User: The target is small, acid-soluble spore protein I from Bacillaceae, possibly just one domain of it. What site does my nanobody recognize?

Target sequence: MNFNLRQAVLNNVTGSSQQQLEQTIVDAIQRNEEKMLPGLGVLFEVFWQHAEEQEKQHMLQTLETGLKQ

Starting nanobody: EVQLVESGGRLVRTGGSLRLSCAASGYTASFPLMGWFRQAPGKEREVVAAINLSGDNMWYADSVKGRFTISRDNAKNTVYLQMNSLKPEDTAVYYCARLSALLLPADGVDSVLYWGQGTQVTVSS

Co-folded model of the target and the binder:
């Protein structure tokens, strides 16, 4: 298929500092539009692929807690 | 508050060249995805070009490929549009825009977070 979203988002954010990444994530959440969700998924994929096991476990605990509410 | 201010729009002859500038003010960090849009009389605003933070990935609308070049200078927090081989069809108000890095430039206006004020480009016969 001709979907290039993963690569396009990666190209857009490559070289971002932590501050720029935070701004990108917060802007997407605050706009609260469904079209932003796939791009947030790309960032999550990068996190998952590069995080150490302790970081993954902490994130999963936070998600589990948040989903119970 | 972030402000985008375009400059450089003017009257040029068909076949001529023009360089637009967009200065961003606000926090010192450069935005990851910036673009240029244009709105011709009686038409909707359309995306022309976009550039990522490092300046090594660019997107162009088919109508301007090979004629326009987007670039940026992050030290000056400025984005440029070099327009060559101008045609009367390029006559429009040109807008600088900050785009969401999580969307595609081809999504056009739907990808825009902030608009600039606009600068008029007129291409005469």

Advisor: The modelled site is mostly helical, with a short loop at target T14 to S16. Numbering runs sequentially along each chain, without an antibody scheme. In the binder's CDR3, L102 rests against target T24, G39, L40 and L43, A101 and L103 make backbone hydrogen bonds to target N12, and R98 forms a salt bridge with target D27. CDR1 reaches target Q20, and CDR2 meets target N11 and G15. All structures and binding changes here are computed predictions, unconfirmed by measurement.

User: What does A29Y/L113W do to the binder?

Advisor: Predicted binding is essentially unchanged. In CDR1, Y29 leans on target Q19 and Q20, which alanine only grazes. In CDR3, W113 keeps leucine's contact with target R31 and adds D27 and M36, while binder R98 loses target Q23. The extra contact brings no clear gain, so the starting design remains the baseline.

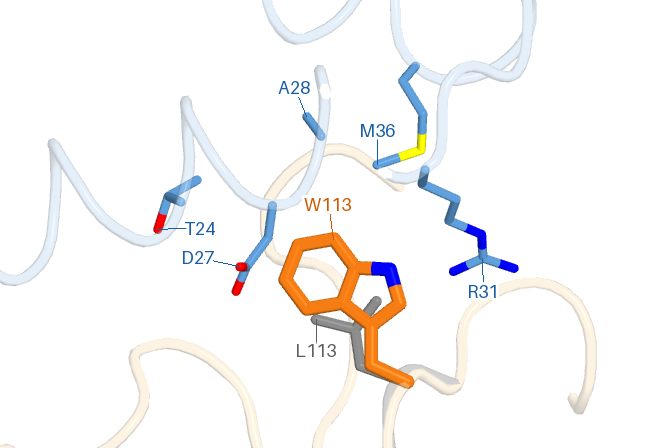
L113W is shown near target D27, R31 and M36, with the old side chain gray, the new one orange and target residues blue. Only one of the repeated predictions is pictured each time, with dashes for its possible hydrogen bonds; a bond that most other predictions lack is treated as absent in the text.

User: What about N52R/R98H/S100G/L102N?

Advisor: This design scores far below the baseline and cannot be placed reliably on the target. It replaces the residues that hydrogen-bond to target N11, pair with D27, touch M36 and cover the patch around L40. Polar asparagine plausibly suits that largely nonpolar patch poorly, but no single mutation can be blamed.

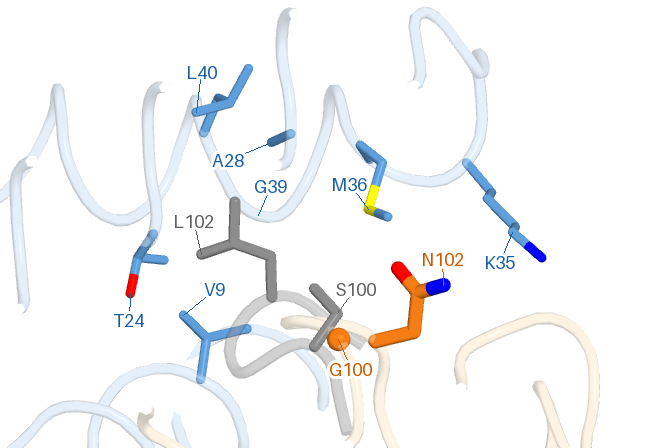
L102N and S100G are laid onto the earlier pose, near target T24, M36, G39 and L40.

User: And R98Y/S100Y/L103F/L104V?

Advisor: It is strongly disfavored by the calculation. The original CDR3 residues contact target D27, M36, K35 and L5, among others, whereas the variant has no dependable bound arrangement. Aromatic crowding or loss of the charge facing target D27 could contribute.

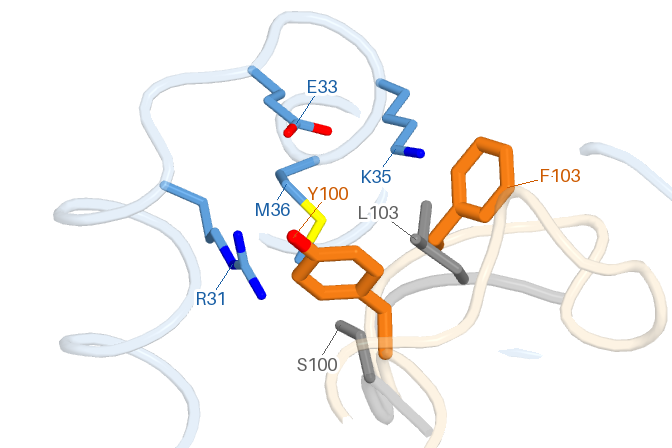
L103F and S100Y appear with target R31, E33, K35 and M36.

User: What happens with L103F alone?

Advisor: Predicted binding is greatly reduced. Binder L103 lies against target K35 and M36 while its backbone bonds to N12, and phenylalanine leaves the binding mode uncertain. The rigid ring probably fits this space poorly, which could be enough to explain the previous design too.

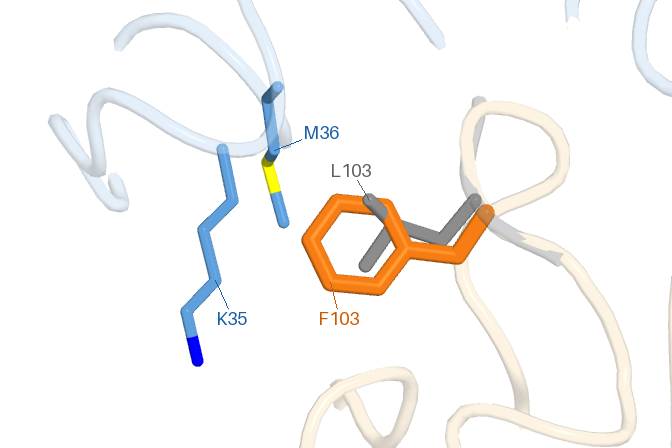
L103F is drawn beside target K35 and M36.

User: How does L102Y fare?

Advisor: It is predicted to be severely damaging. Leucine sits against target T24, G39, L40 and L43, but with tyrosine no reliable complex emerges. This patch seems to have little room for a larger ring with a polar hydroxyl.

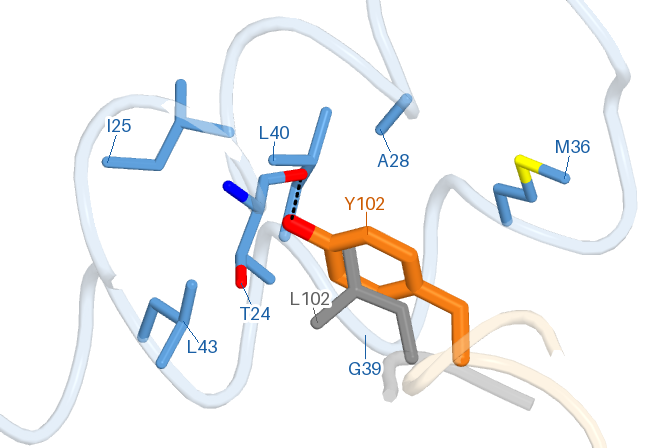
L102Y is shown among target T24, G39, L40 and L43.

User: And L113W by itself?

Advisor: It is predicted to be tolerated, with no clear benefit. Tryptophan covers target D27 as well as the R31 that leucine touches, but the broader contact does not displace the starting baseline.

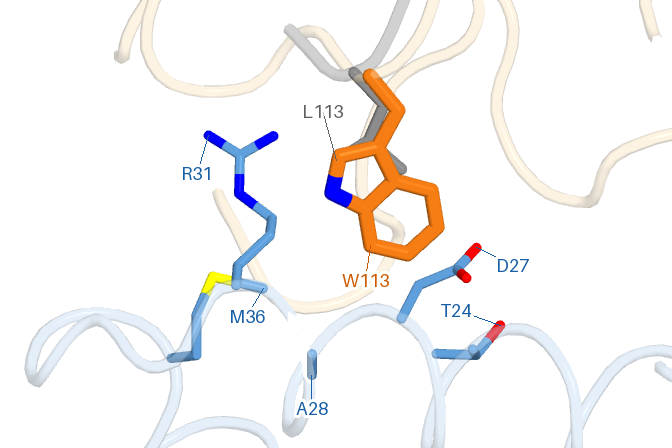
L113W appears with target T24, D27, A28, R31 and M36.

User: What about A29Y/S54N/A101P/L113W?

Advisor: This design scores above the baseline and replaces it. P101 keeps the backbone bond to target N12 and adds contact with V13 and T24. W113 now spreads over target T24, D27, A28, R31 and M36, with a backbone bond to R31. Y29 meets target Q19, N54 newly brushes target T14 and G15, and binder L104 reaches target F3. Since A29Y/L113W alone is neutral, the gain presumably needs A101P, S54N or both. Proline may stiffen CDR3 in a useful shape.

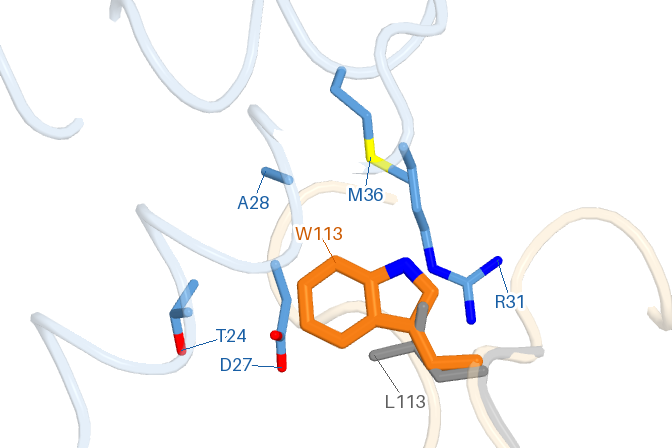
L113W is drawn against target T24, D27, A28, R31 and M36.

User: From there, what does Y29A/P32N/L103G/W113Q do?

Advisor: Predicted binding is reduced. G103 gives up leucine's packing on target K35 and M36 and the backbone bond to N12. Q113 hydrogen-bonds to target D27 but covers much less than tryptophan, and A29 and N32 make only glancing contact. Binder R98 loses its salt bridge, while D110 gains one with target K35. The new polar contacts apparently do not repay the losses.

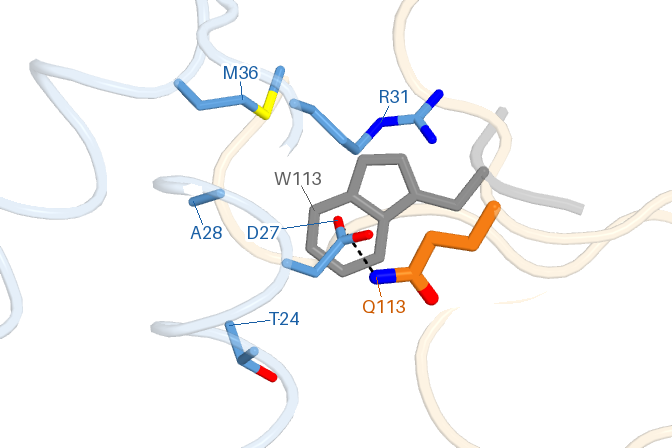
W113Q is shown near target D27, R31 and M36.

User: And Y29S/R98S/P101Q/W113T?

Advisor: The calculation disfavors it. Q101 adds hydrogen bonds to target N12, S16 and T24, but S29, S98 and T113 all lack lasting contact. Losing the salt bridge to target D27 and the broad tryptophan surface probably outweighs those bonds.

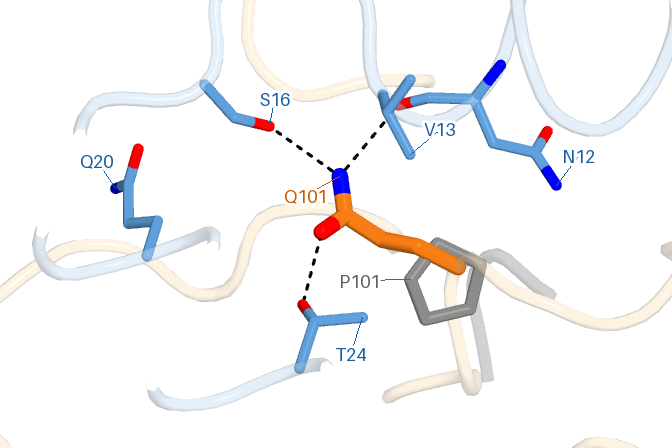
P101Q appears with target N12, V13, S16 and T24.

User: What does P32V/L53V give?

Advisor: It is predicted to be advantageous and becomes the baseline. In CDR1, V32 settles against target Q20, whereas proline only skims N12, S16 and T24. In CDR2, V53 retains leucine's contact with target G15. Binder P101 loses target V13. The Q20 contact is a plausible cause, though the mutations are not separated.

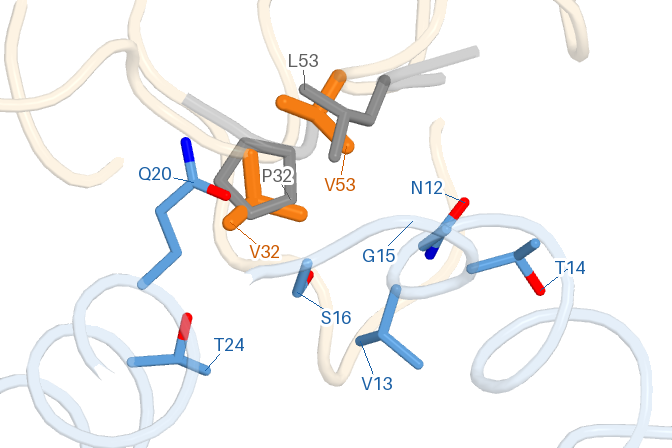
P32V and L53V are drawn near target N12, G15, S16 and Q20.

User: What about V53A?

Advisor: It scores below the baseline. Alanine loses valine's contact with target G15 and only grazes N12 and Q20. A methyl group seems too short to reach the loop that both valine and leucine can touch.

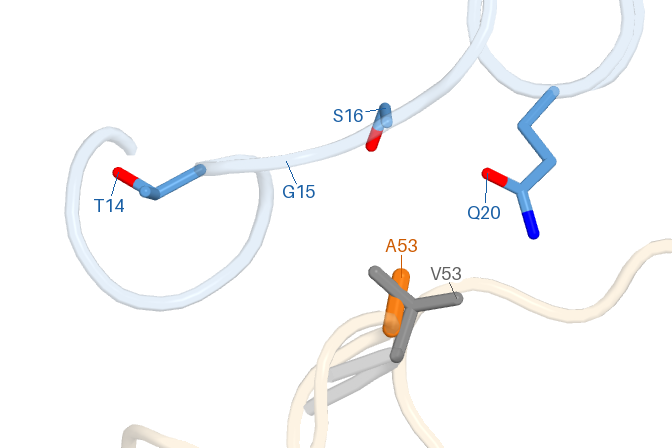
V53A is shown beside target T14, G15, S16 and Q20.

User: And Y29D/F31H?

Advisor: Predicted binding is sharply reduced. D29 still touches target Q19, and binder position 31 merely trades a faint contact with target Q23 for one with Q20. These contacts do not explain so large a drop.

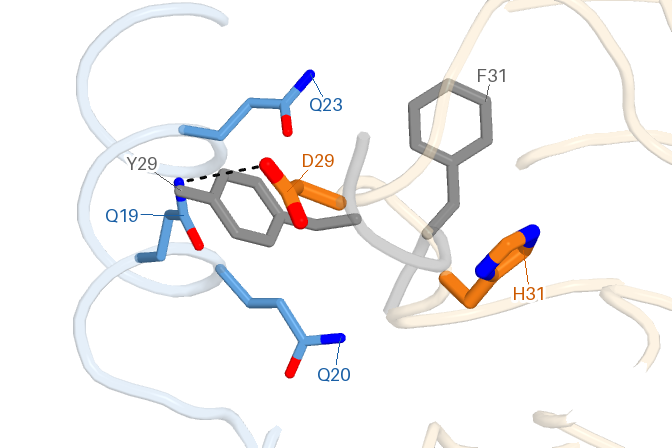
Y29D and F31H appear with target Q19, Q20 and Q23.

User: How does D56S/Y114E fare?

Advisor: It is favored by the calculation and carried forward. Neither original residue holds a steady contact. Now E114 in CDR3 forms a salt bridge with target R31, S56 in CDR2 brushes target T14, and binder N57 gains a hydrogen bond to the backbone of target N11. Pairing opposite charges is a likely benefit, although the CDR2 change may also matter.

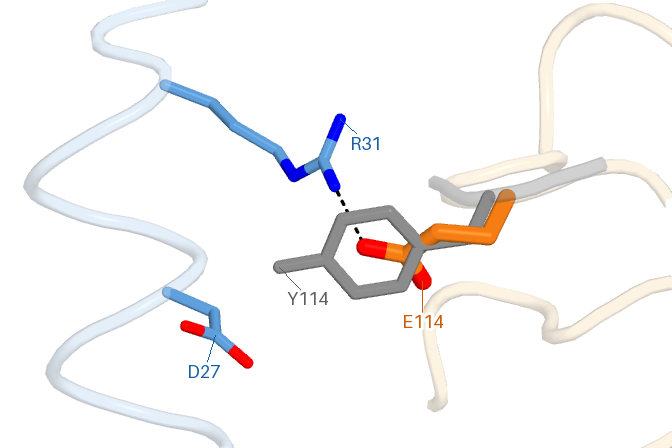
Y114E is drawn with target D27 and R31.

User: What about Y29R/V32L/N54S/D110W?

Advisor: This design falls far below the baseline. L32 broadens its contact from target Q20 to V13, S16 and T24, position 29 shifts from target Q23 to Q19, and S54 stays peripheral. However, W110 loses the backbone bond to target K35, binder L103 loses its bond to target N12, and L104 leaves target A8. That pattern suggests a disturbed CDR3.

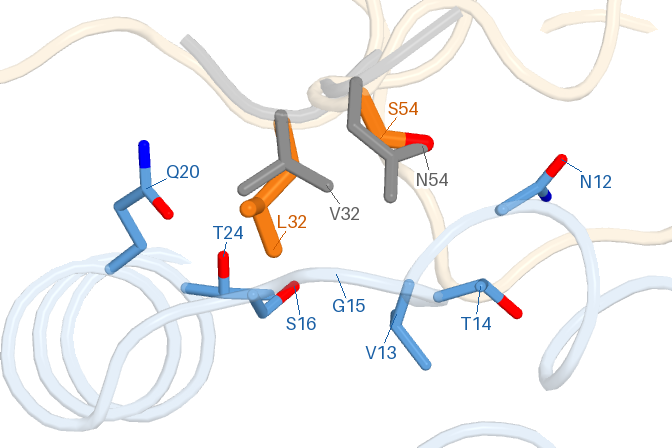
V32L and N54S are shown near target V13, T14, S16, Q20 and T24.

User: And V32T/P101K?

Advisor: The pair is predicted to be highly damaging. Valine and proline rest on target Q20 and T24, respectively, and their replacement leaves no trustworthy placement. Lysine may bring charge into a confined space while loosening the loop, but threonine's share is unknown.

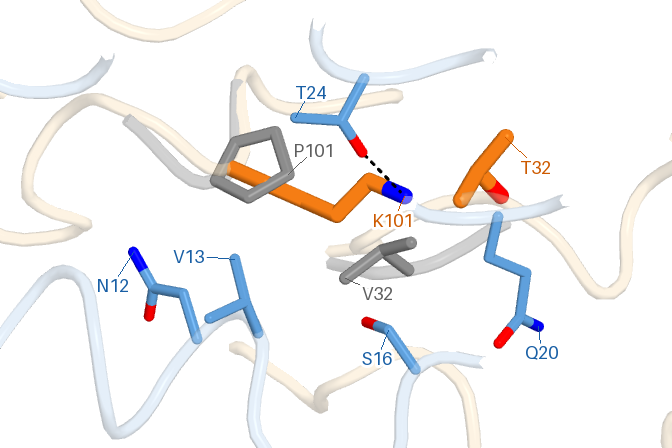
V32T and P101K appear with target N12, V13, Q20 and T24.

User: What does L104P do?

Advisor: Predicted binding is improved, making this the baseline. Proline keeps leucine's contacts with target L5 and A8, and binder L102 gains target M36. Because proline restricts the backbone, it may hold CDR3 in a shape that seats L102 better.

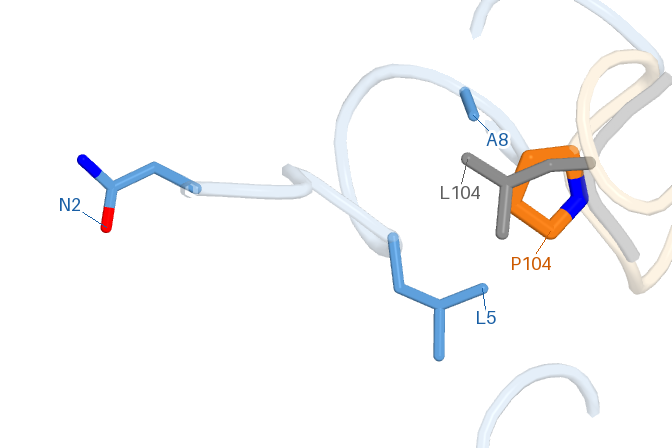
L104P is drawn beside target N2, L5 and A8.

User: What about Y27W/N52S/P101M/W113Y?

Advisor: It is disfavored by the calculation. W27 loses target Q23, S52 loses asparagine's hydrogen bonds to the target backbone at N11 and T14, and Y113 gives up target T24, A28 and the backbone bond to R31. M101 adds packing on target N12 and V13, and binder N54 bonds to target T14, apparently without making up the difference.

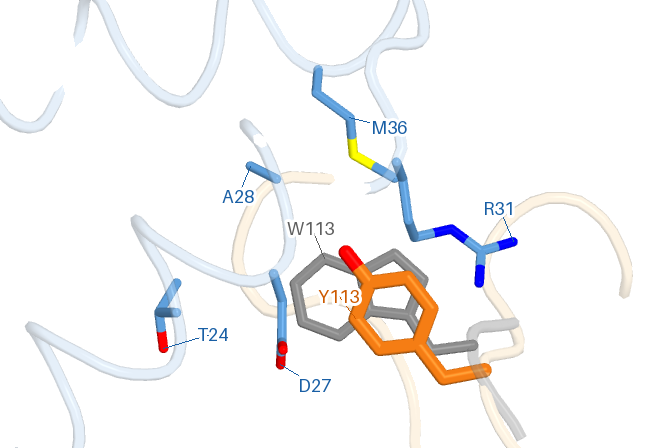
W113Y is shown with target T24, D27, A28, R31 and M36.

User: And V32P/V53L/P101A/W113L?

Advisor: Restoring these starting residues greatly reduces predicted binding. P32 only skims target Q20, L53 moves from target G15 to Q20, A101 loses target T24, and L113 holds only target R31. Binder S100 and L102 also lose target M36, and E114 loses its salt bridge, suggesting that the replaced residues help position their neighbors.

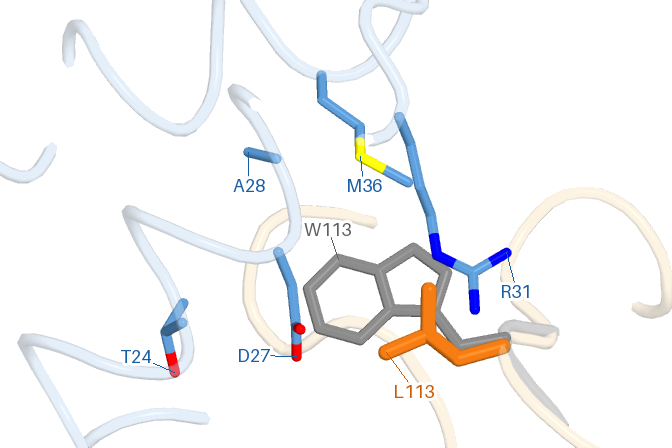
W113L appears near target T24, D27, A28, R31 and M36.

User: Which design is best overall?

Advisor: The one carrying A29Y/P32V/L53V/S54N/D56S/A101P/L104P/L113W/Y114E, whose predicted binding is far above the start and whose interface is modelled with confidence.

Final nanobody: EVQLVESGGRLVRTGGSLRLSCAASGYTYSFVLMGWFRQAPGKEREVVAAINVNGSNMWYADSVKGRFTISRDNAKNTVYLQMNSLKPEDTAVYYCARLSPLLPPADGVDSVWEWGQGTQVTVSS

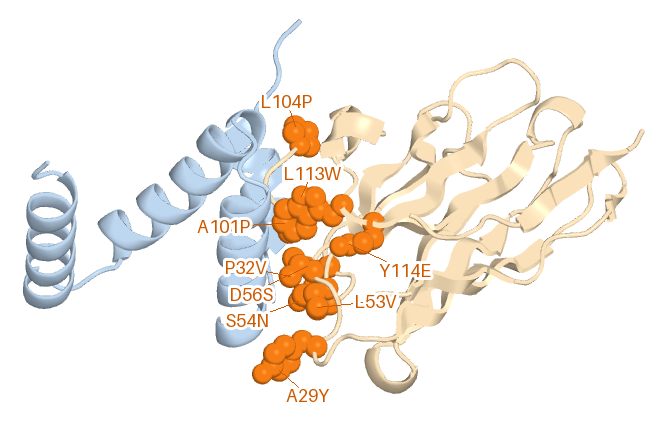
The final complex is shown with the target pale blue, the binder pale orange and side chains that differ from the start as orange spheres.

User: What does this target want from a binder?

Advisor: The predictions favor an interface carried by CDR3, with L102 on the target patch around L40, L103 against target K35 and M36, and backbone bonds to target N12 and K35. They favor proline at binder 104 and, in combination with other mutations, proline at 101 and a broad tryptophan at 113. The best design also matches charges, pairing binder R98 with target D27 and binder E114 with target R31. Around this core, it places compact valines at 32 and 53 against target Q20 and G15, while asparagines at 52 and 57 bond to the target backbone.

The clearest things to avoid are tyrosine at binder 102, phenylalanine at 103 and alanine at 53. Designs that remove R98, shrink W113, or put charge at 29 or 101 are also disfavored, though those mutations are only seen alongside others. Added contacts alone do not ensure better predicted binding, especially when the existing CDR3 contacts are lost.